# Side-chain replacements in a nanobody directed at a DUF2384 protein

The surface covered by the nanobody lay across several helices and an N-terminal loop of the target, a DUF2384 domain-containing protein from Mesorhizobium sp. It mixed nonpolar side chains with charged ones of both signs. All structures and binding effects described here came from computation, and none from measurement.

Target sequence: MHVAAPDARQGAGQPTIPVELEAFFAVAEKWHLSTEEQITLLGSPGRSTFFKWKKEGGTPPPDTRERVSHMLGIWKSLRILFTQDERGEAWVRAKNRYFDGASALDVMLEGMSGIIRVRRYLDAQRGA

Starting nanobody: QVQLQESGGGLVQAGGSLRLSCAASGNISMILLMGWYRQAPGKEREFVASITLFLKIRYADSVKGRFTISRDNAKNTVYLQMNSLKPEDTAVYYCAVEALDGGVSGSSQTYWGQGTQVTVSS

Modelled complex:
């Protein structure tokens, strides 16, 4: 059974990037994340591994896949909560009373627990 | 548990057009990729077209210029507009979706539709 999306991408002669990583990098661009911020959010792979993932793809470890899943959930929640995409994107860096004056991004950079705190906060704002 | 509902297949004369639709429903957090594959009798299933969450599109060489893929993220629906159909396009067309489930799982999964028959007569 060779009809999955990764097989199709390899068949076109281009490097294959797992769709989770592709989505992460697209969100990272929208949030204007620095290389160091991206590395930290992905679970601190080595810089060479990070650039290999970005250029050629790879198989990130389960921790990284979970981090990406939560970050994509955060992005989706912001799209729901803010009618203008740019306001949701700015929210990520804005100082936030619920995080004791830190930004959501600052909290997410602390580690998996921080990413989950932000995800759960936004889920609560949606009534989830 | 994602369910896919395909529609739009049928019998059409060569040179004609068809539009396939596939709607995804169920416990979906996010659909990262939607695509179409086809399988003619006696042949392996082959890639036709795909479109990512951020609208990056790929086509098989055999359909470029004739087929157009699009998606409606609000409706979790992918479309395949098939123009200038040829008898060699005759196949069962399958919708495929790579999606994150609605939980906090770290992994996406691939889901397949039941397929819809497209028959192009000479």

Residues were numbered sequentially along each chain, without an antibody numbering scheme. Replacements were always made in the nanobody, mostly in its binding loops, CDR1 to CDR3, and each variant was built on the best design so far and compared with it.

## 1. Position 30

The first variant carried glutamate in place of Met30, a CDR1 residue that rested against Leu72 and Lys76 of the target. It was expected to be a weaker binder and was set aside. No reliable placement emerged, so the contacts of the glutamate were unknown. Although a nearby lysine might seem to invite an acid, the methionine had probably been valuable for covering the leucine and the hydrocarbon stem of that lysine.

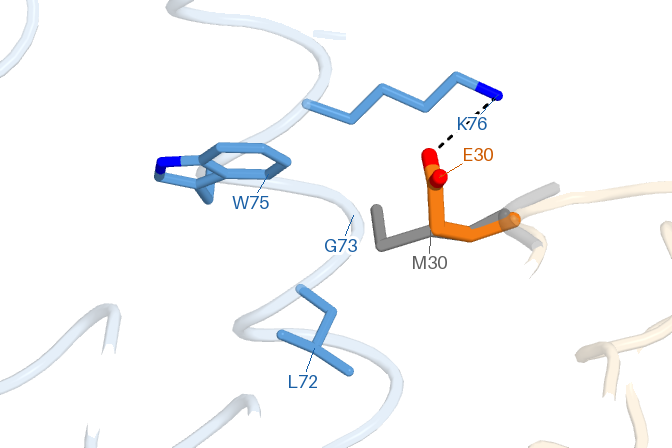
Glutamate in place of Met30 near target Leu72, Gly73, Trp75 and Lys76, with the old side chain gray, the new one orange and the target's residues blue. The close-ups each come from a single predicted structure, whose polar contacts are dashed; some don't hold up in repeat predictions, and the text doesn't count them.

## 2. Positions 54, 98 and 106

Tyrosine in place of Phe54 was combined with aspartate in place of Glu98 and glutamate in place of Gly106. Phe54, in CDR2, nestled among the target's Ala23, Ala26, Val27, Lys30 and Trp75. In CDR3, Glu98 touched target Val19 and lay near the like charge of Glu20, while Gly106 grazed Arg65, Glu66 and Ser69.

A much weaker binder was expected, and the variant was dropped. Its position on the target was uncertain. A hydroxyl in a largely nonpolar pocket could have been costly, as could another acid near target Glu66, but the effects could not be separated.

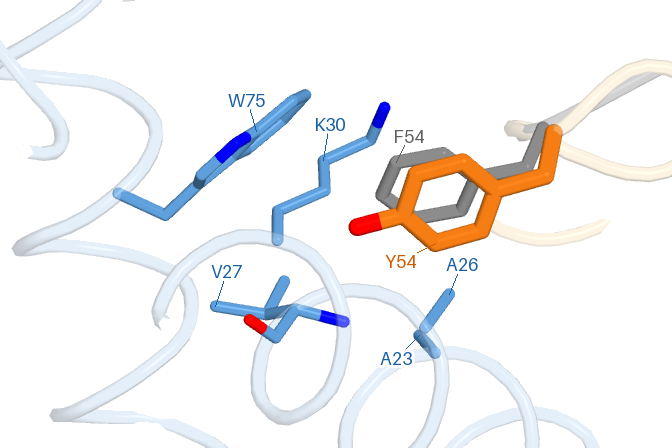
Tyrosine in place of Phe54, with the variant laid onto the earlier pose beside target Ala23, Ala26, Val27, Lys30 and Trp75.

## 3. Positions 53, 58 and 108

This variant had methionine in place of Leu53, tyrosine in place of Arg58 and histidine in place of Ser108. In CDR2, Leu53 leaned on target Trp75, and Arg58 lay against Arg9 while hydrogen bonding to the backbone of Ala8. Ser108, in CDR3, hydrogen bonded to target Glu20.

The variant was expected to bind about equally well, so the starting design stayed. Met53 and His108 kept their predecessors' partners. In a shifted pose, Tyr58 met target Gly13, Gln14 and Pro15 and hydrogen bonded to Glu22, while framework Tyr37 and Phe47 reached target Gln14. One set of loop contacts had apparently been traded for another of similar worth.

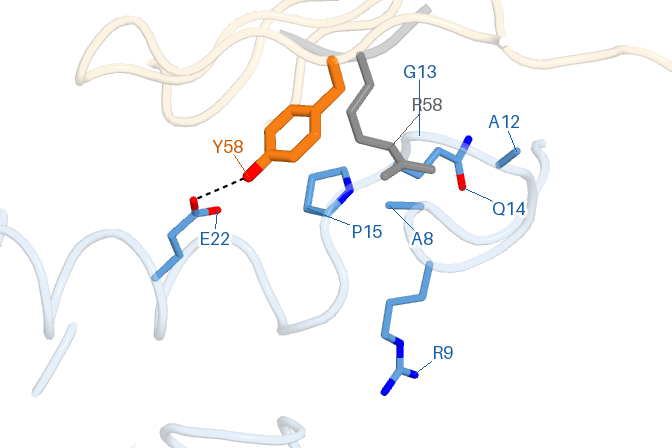
Tyrosine in place of Arg58, with target Ala8, Arg9, Gln14, Pro15 and Glu22.

## 4. Positions 54, 56 and 104

Tryptophan in place of Phe54, the pocket residue, came with arginine in place of Lys56 and glycine in place of Val104. Lys56, in CDR2, formed a salt bridge with target Glu22, and Val104, in CDR3, touched target His70.

The result was expected to be a weaker binder and was not kept. Arg56 preserved the salt bridge, but Gly104 made no lasting contact, and Trp54 lay against Glu22 and Ala23, away from Ala26, Val27, Lys30 and Trp75. The larger ring may not have fitted the pocket, though the lost valine contact could also have contributed.

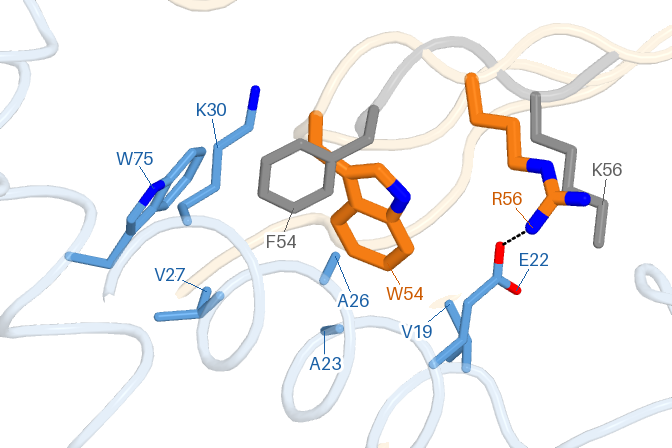
Tryptophan in place of Phe54 and arginine in place of Lys56, with target Glu22, Ala23, Ala26, Val27, Lys30 and Trp75.

## 5. Positions 32, 106 and 107

The replacements were lysine in place of Leu32, alanine in place of Gly106 and aspartate in place of Ser107. Leu32, in CDR1, sat against target Val19 and Glu20. Both CDR3 residues only brushed the helix bearing target Arg65.

Expected to be a far weaker binder, this variant was discarded. It had no dependable pose. Putting a charge where leucine had covered Val19 was one plausible cause, and losing the backbone freedom of glycine was another.

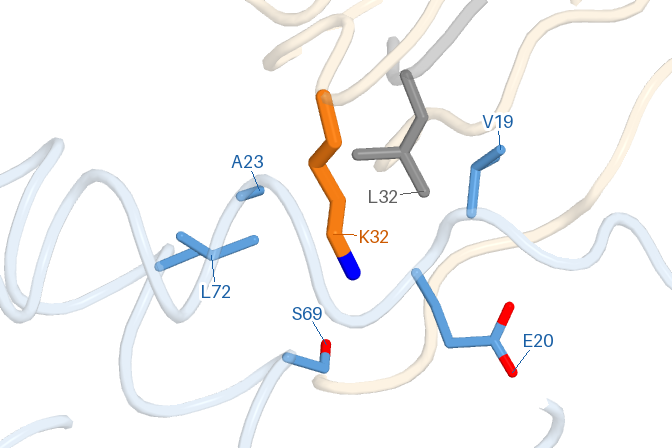
Lysine in place of Leu32, with target Val19, Glu20, Ala23, Ser69 and Leu72.

## 6. Position 33

Proline was tried in place of Leu33, another CDR1 residue resting on target Val19. The expectation was a weaker binder, and leucine remained. Pro33 still touched Val19, but the pose moved: the nanobody's Ser29 lost its backbone hydrogen bond to target Lys76, and Met30 left Leu72 and Lys76 for Ala23 and Ala26. Proline restricts the backbone, and it probably disturbed the way the loop presented these neighbors.

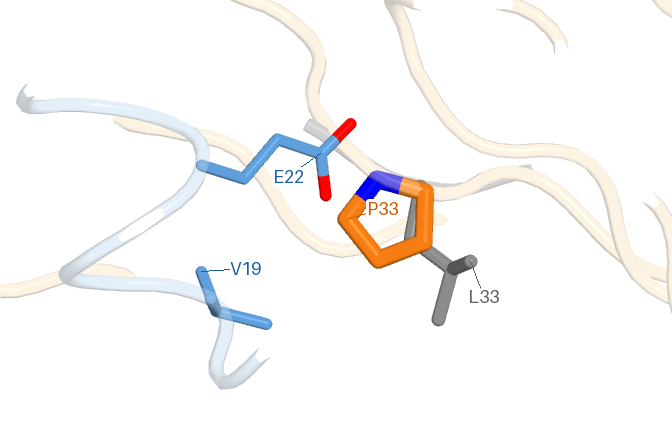
Proline in place of Leu33 beside target Val19 and Glu22, with the old binder laid onto the new pose.

## 7. Positions 32 and 58

Valine in place of Leu32 was paired with methionine in place of Arg58, altering the residues that met target Val19 and Glu20 and target Ala8 and Arg9, respectively. This pair was expected to make a much weaker binder and was abandoned. No trustworthy complex was obtained. Valine has less reach than leucine, and methionine cannot donate arginine's hydrogen bond, so either could have been responsible.

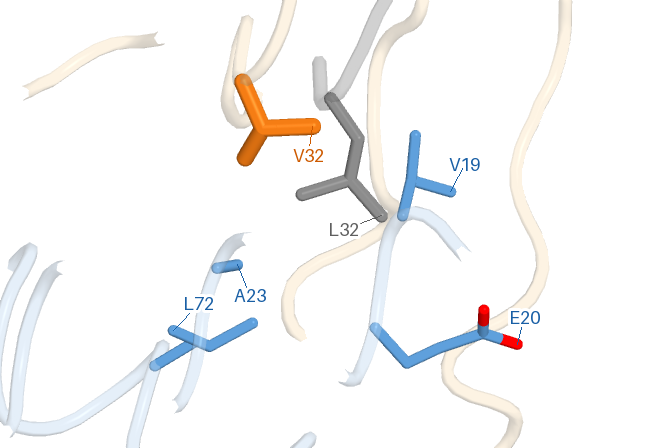
Valine in place of Leu32, with target Val19, Glu20, Ala23 and Leu72.

## 8. Position 104

Histidine was introduced in place of Val104, which lay against target His70. Expected binding was essentially unchanged, and valine was retained. His104 only skimmed His70, and the nanobody's Leu53 lost touch with target Trp75, suggesting that neither contact was decisive.

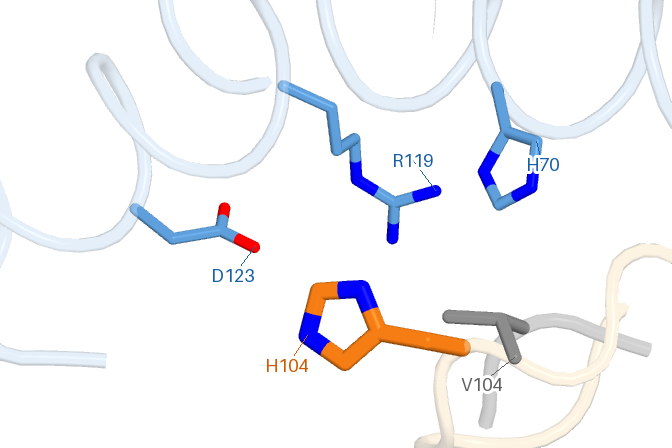
Histidine in place of Val104, with target His70, Arg119 and Asp123.

## 9. Positions 32 and 52

Tyrosine in place of Leu32, the neighbor of target Val19 and Glu20, accompanied asparagine in place of Thr52, a CDR2 residue in faint contact with target Arg9 and Glu22. The variant was expected to be a weaker binder and went no further. Its placement was uncertain. Charged, smaller and aromatic substitutes for Leu32 had now all fared poorly, hinting at a close fit for leucine, although none was tested alone.

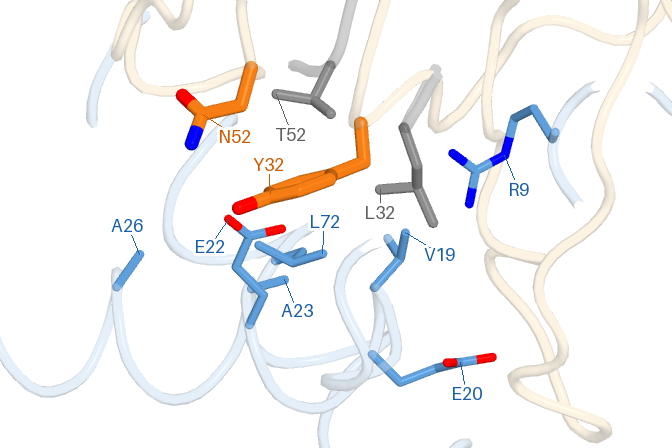
Tyrosine in place of Leu32 and asparagine in place of Thr52, with target Arg9, Val19, Glu20, Glu22 and Leu72.

## 10. Positions 98, 100 and 107

Within CDR3, lysine in place of Glu98 was joined by tyrosine in place of Leu100 and leucine in place of Ser107. Glu98 touched target Val19 near the acidic Glu20, Leu100 rested on Ser69, and Ser107 grazed Arg65.

This variant was expected to be a much stronger binder, and with all three replacements it became the best design so far. Lys98 kept the Val19 contact and formed salt bridges with target Asp7 and Glu20. Tyr100 covered Leu72 as well as Ser69, while Leu107 still hardly met Arg65. Turning repulsion into attraction was a likely source of the gain, but its share could not be separated from that of the other replacements.

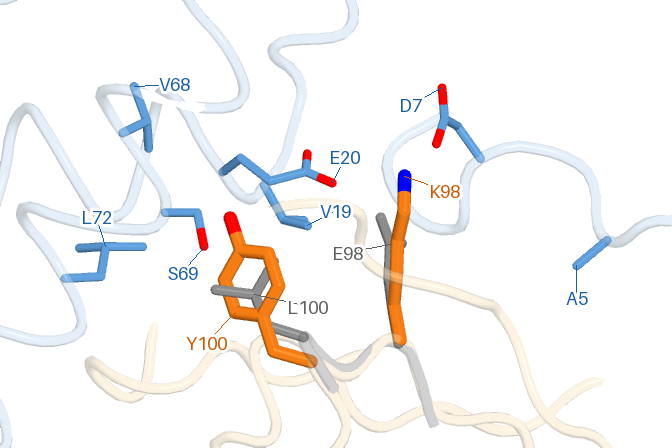
Lysine in place of Glu98 and tyrosine in place of Leu100, with target Asp7, Val19, Glu20, Ser69 and Leu72.

## 11. Positions 58, 100 and 107

The next variant held phenylalanine in place of Arg58, valine in place of Tyr100 and alanine in place of Leu107. Arg58 lay against the like-charged target Arg9, Tyr100 covered Ser69 and Leu72, and Leu107 brushed Arg65.

It was rejected as an expected far weaker binder. The pose shifted, Phe58 settled on target Gln14, and the nanobody's Lys56 lost its salt bridge to Glu22. Val100 scarcely reached Ser69, and Ala107 remained marginal. Any relief of repulsion at position 58 was apparently outweighed by the lost contacts.

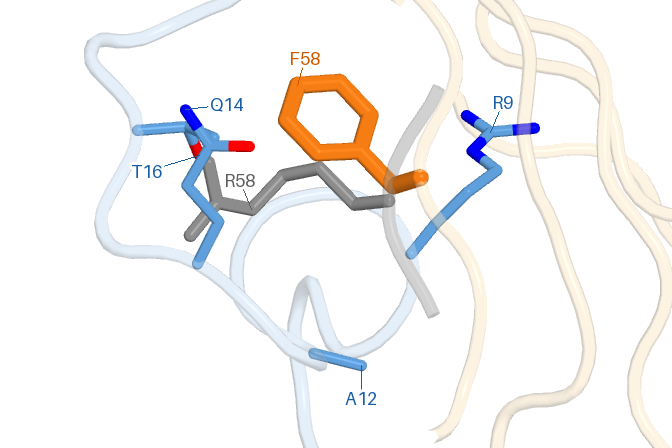
Phenylalanine in place of Arg58, with target Arg9, Ala12, Gln14 and Thr16.

## 12. Positions 29, 33 and 50

Proline in place of Ser29 was tested with threonine in place of both Leu33 and Ser50. The backbone of Ser29 bonded to target Lys76, Leu33 lay on Val19, and Ser50, in CDR2, had no stable partner.

A much weaker binder was again expected, and nothing was carried forward. The pose moved, although Pro29 kept the backbone bond. Thr50 found no partner, and Thr33 made only slight contact with Val19. Poorer coverage of that valine, or a stiffened CDR1, may have been to blame.

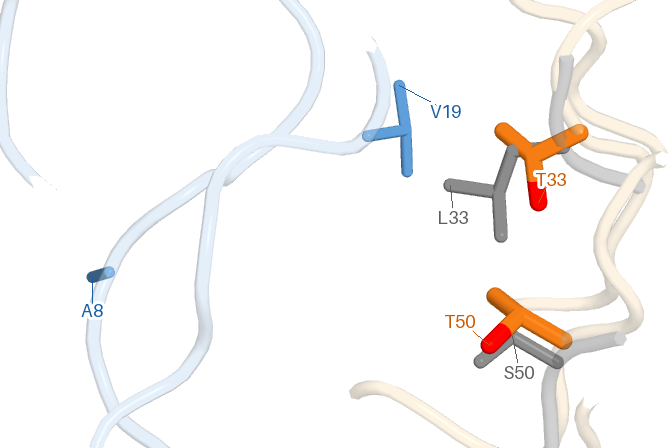
Threonine in place of Leu33 and of Ser50, with target Ala8 and Val19.

## 13. Positions 100 and 108

Leucine in place of Tyr100, which spanned target Ser69 and Leu72, was combined with threonine in place of Ser108, which hydrogen bonded to target Glu20. The variant was expected to be a weaker binder, so both residues stayed as they were. In the altered pose, Leu100 only grazed its partners, Thr108 touched Glu20 without the hydrogen bond, and Lys98 lost both Val19 and its salt bridge to Glu20. These CDR3 residues seemed to hold one another in position.

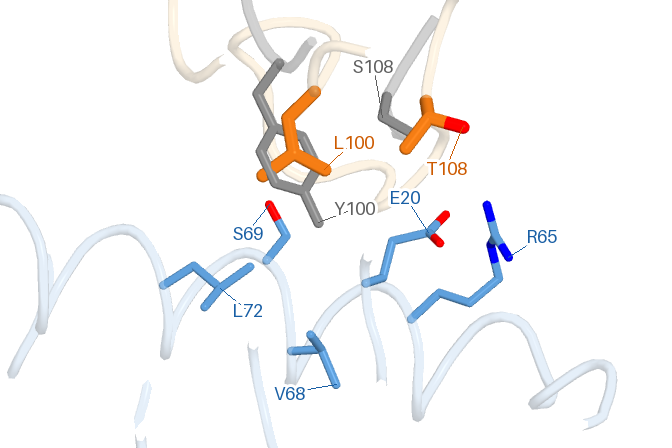
Leucine in place of Tyr100 and threonine in place of Ser108, with target Glu20, Arg65, Val68, Ser69 and Leu72.

## 14. Positions 102 and 107

Here CDR3 received arginine in place of Gly102, which had no persistent contact, and glutamate in place of Leu107, which brushed target Arg65. Expected to be a stronger binder, the variant became the best design so far. Glu107 lay along Arg65 and formed a salt bridge with it, whereas Arg102 found no steady partner. The new charge pair was the likelier explanation, though it was not tested separately. Aspartate at this position had belonged to the much poorer fifth variant, but it is shorter and had come with other replacements.

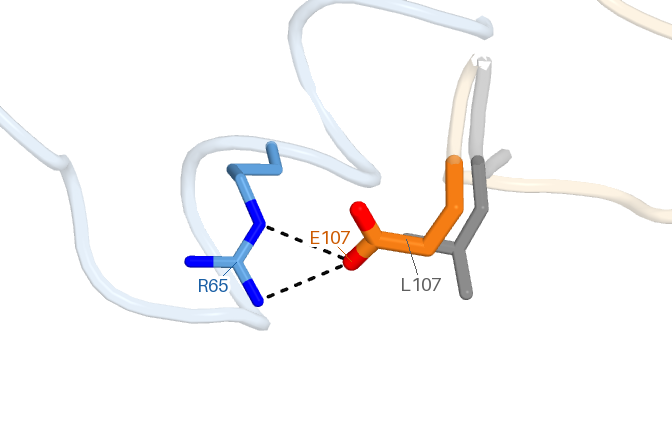
Glutamate in place of Leu107, with target Arg65.

## 15. Position 30

Valine was examined in place of Met30, which still lay against target Leu72 and Lys76. This single replacement was expected to give a stronger binder and was adopted. Val30 kept both contacts, and the neighboring Ser29 gained a hydrogen bond to target Arg119. A compact nonpolar side chain probably preserved the packing that glutamate could not offer while letting CDR1 sit more favorably.

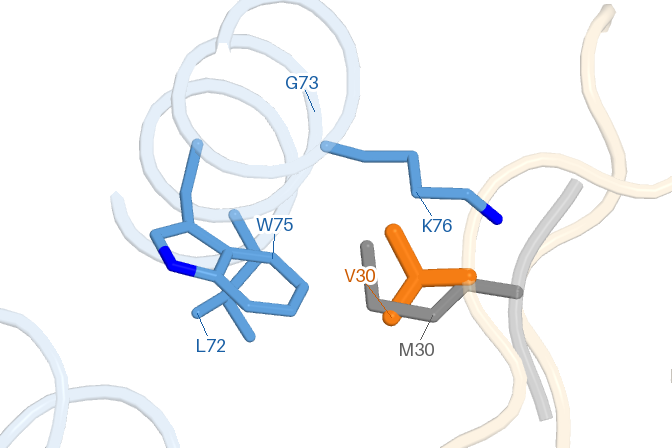
Valine in place of Met30, with target Leu72, Gly73, Trp75 and Lys76.

## 16. Positions 30, 53 and 58

Asparagine in place of Val30 came with proline in place of Leu53 and tyrosine in place of Arg58. The old residues touched target Leu72 and Lys76, Trp75, and Ala8 and Arg9, respectively.

The combination was expected to be a far weaker binder and was not retained. In a shifted pose, Asn30 hydrogen bonded to the backbone of Leu72 and still touched Lys76, while Pro53 left Trp75 and merely skimmed Arg79. Tyr58 again met Gln14 and Glu22, and the nanobody's Tyr37 and Thr110 lost target Pro6 and Ala5. Since Tyr58 had been tolerated in the third variant, the polar residue at 30 or the proline at 53 was the more likely cause.

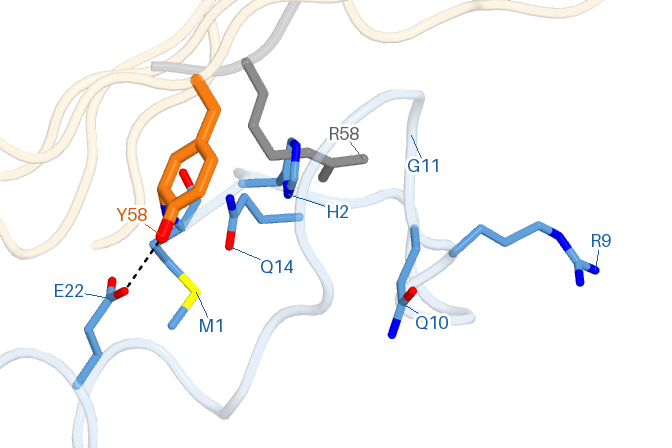
Tyrosine in place of Arg58, with target Arg9, Gln10, Gly11, Gln14 and Glu22.

## What the predictions favored

The best design overall was the fifteenth variant, which differed from the start by Val30, Lys98, Tyr100, Arg102 and Glu107. It was expected to be a much stronger binder than the starting nanobody, and its interface was modelled with confidence.

Final nanobody: QVQLQESGGGLVQAGGSLRLSCAASGNISVILLMGWYRQAPGKEREFVASITLFLKIRYADSVKGRFTISRDNAKNTVYLQMNSLKPEDTAVYYCAVKAYDRGVSGESQTYWGQGTQVTVSS

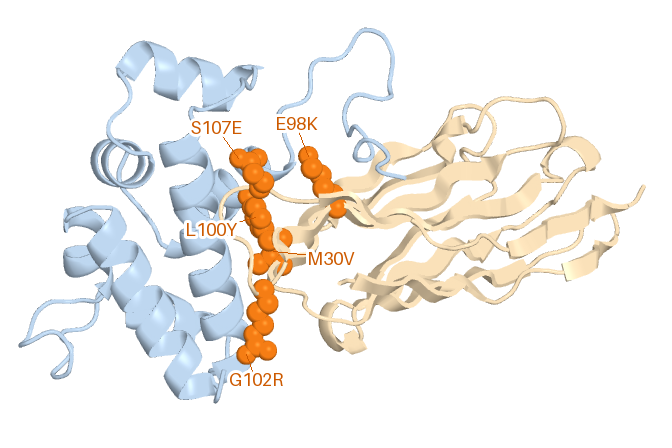
The whole final complex, with the target pale blue, the binder pale orange and the side chains that differ from the start as orange spheres.

The predictions favored nonpolar side chains of well-matched size against the target's helices: valine at 30 on Leu72 and Lys76, leucines at 32 and 33 on Val19, and phenylalanine at 54 in the pocket bounded by Val27 and Trp75. In CDR3 they favored complementary charges, with lysine at 98 facing target Glu20 and glutamate at 107 facing Arg65, supported by tyrosine at 100 on Ser69 and a serine at 108 bonded to Glu20. The nanobody's Ser29 bonded to target Lys76 and Arg119, and its Arg58 held the N-terminal loop, while position 104 tolerated histidine.

The predictions argued most directly against glutamate at 30 and proline at 33, each tested alone. With less certainty, because the replacements came in groups, they also argued against an acid at 98, larger rings at 54, smaller side chains at 100, any of the tested substitutes for Leu32, and prolines at 29 or 53.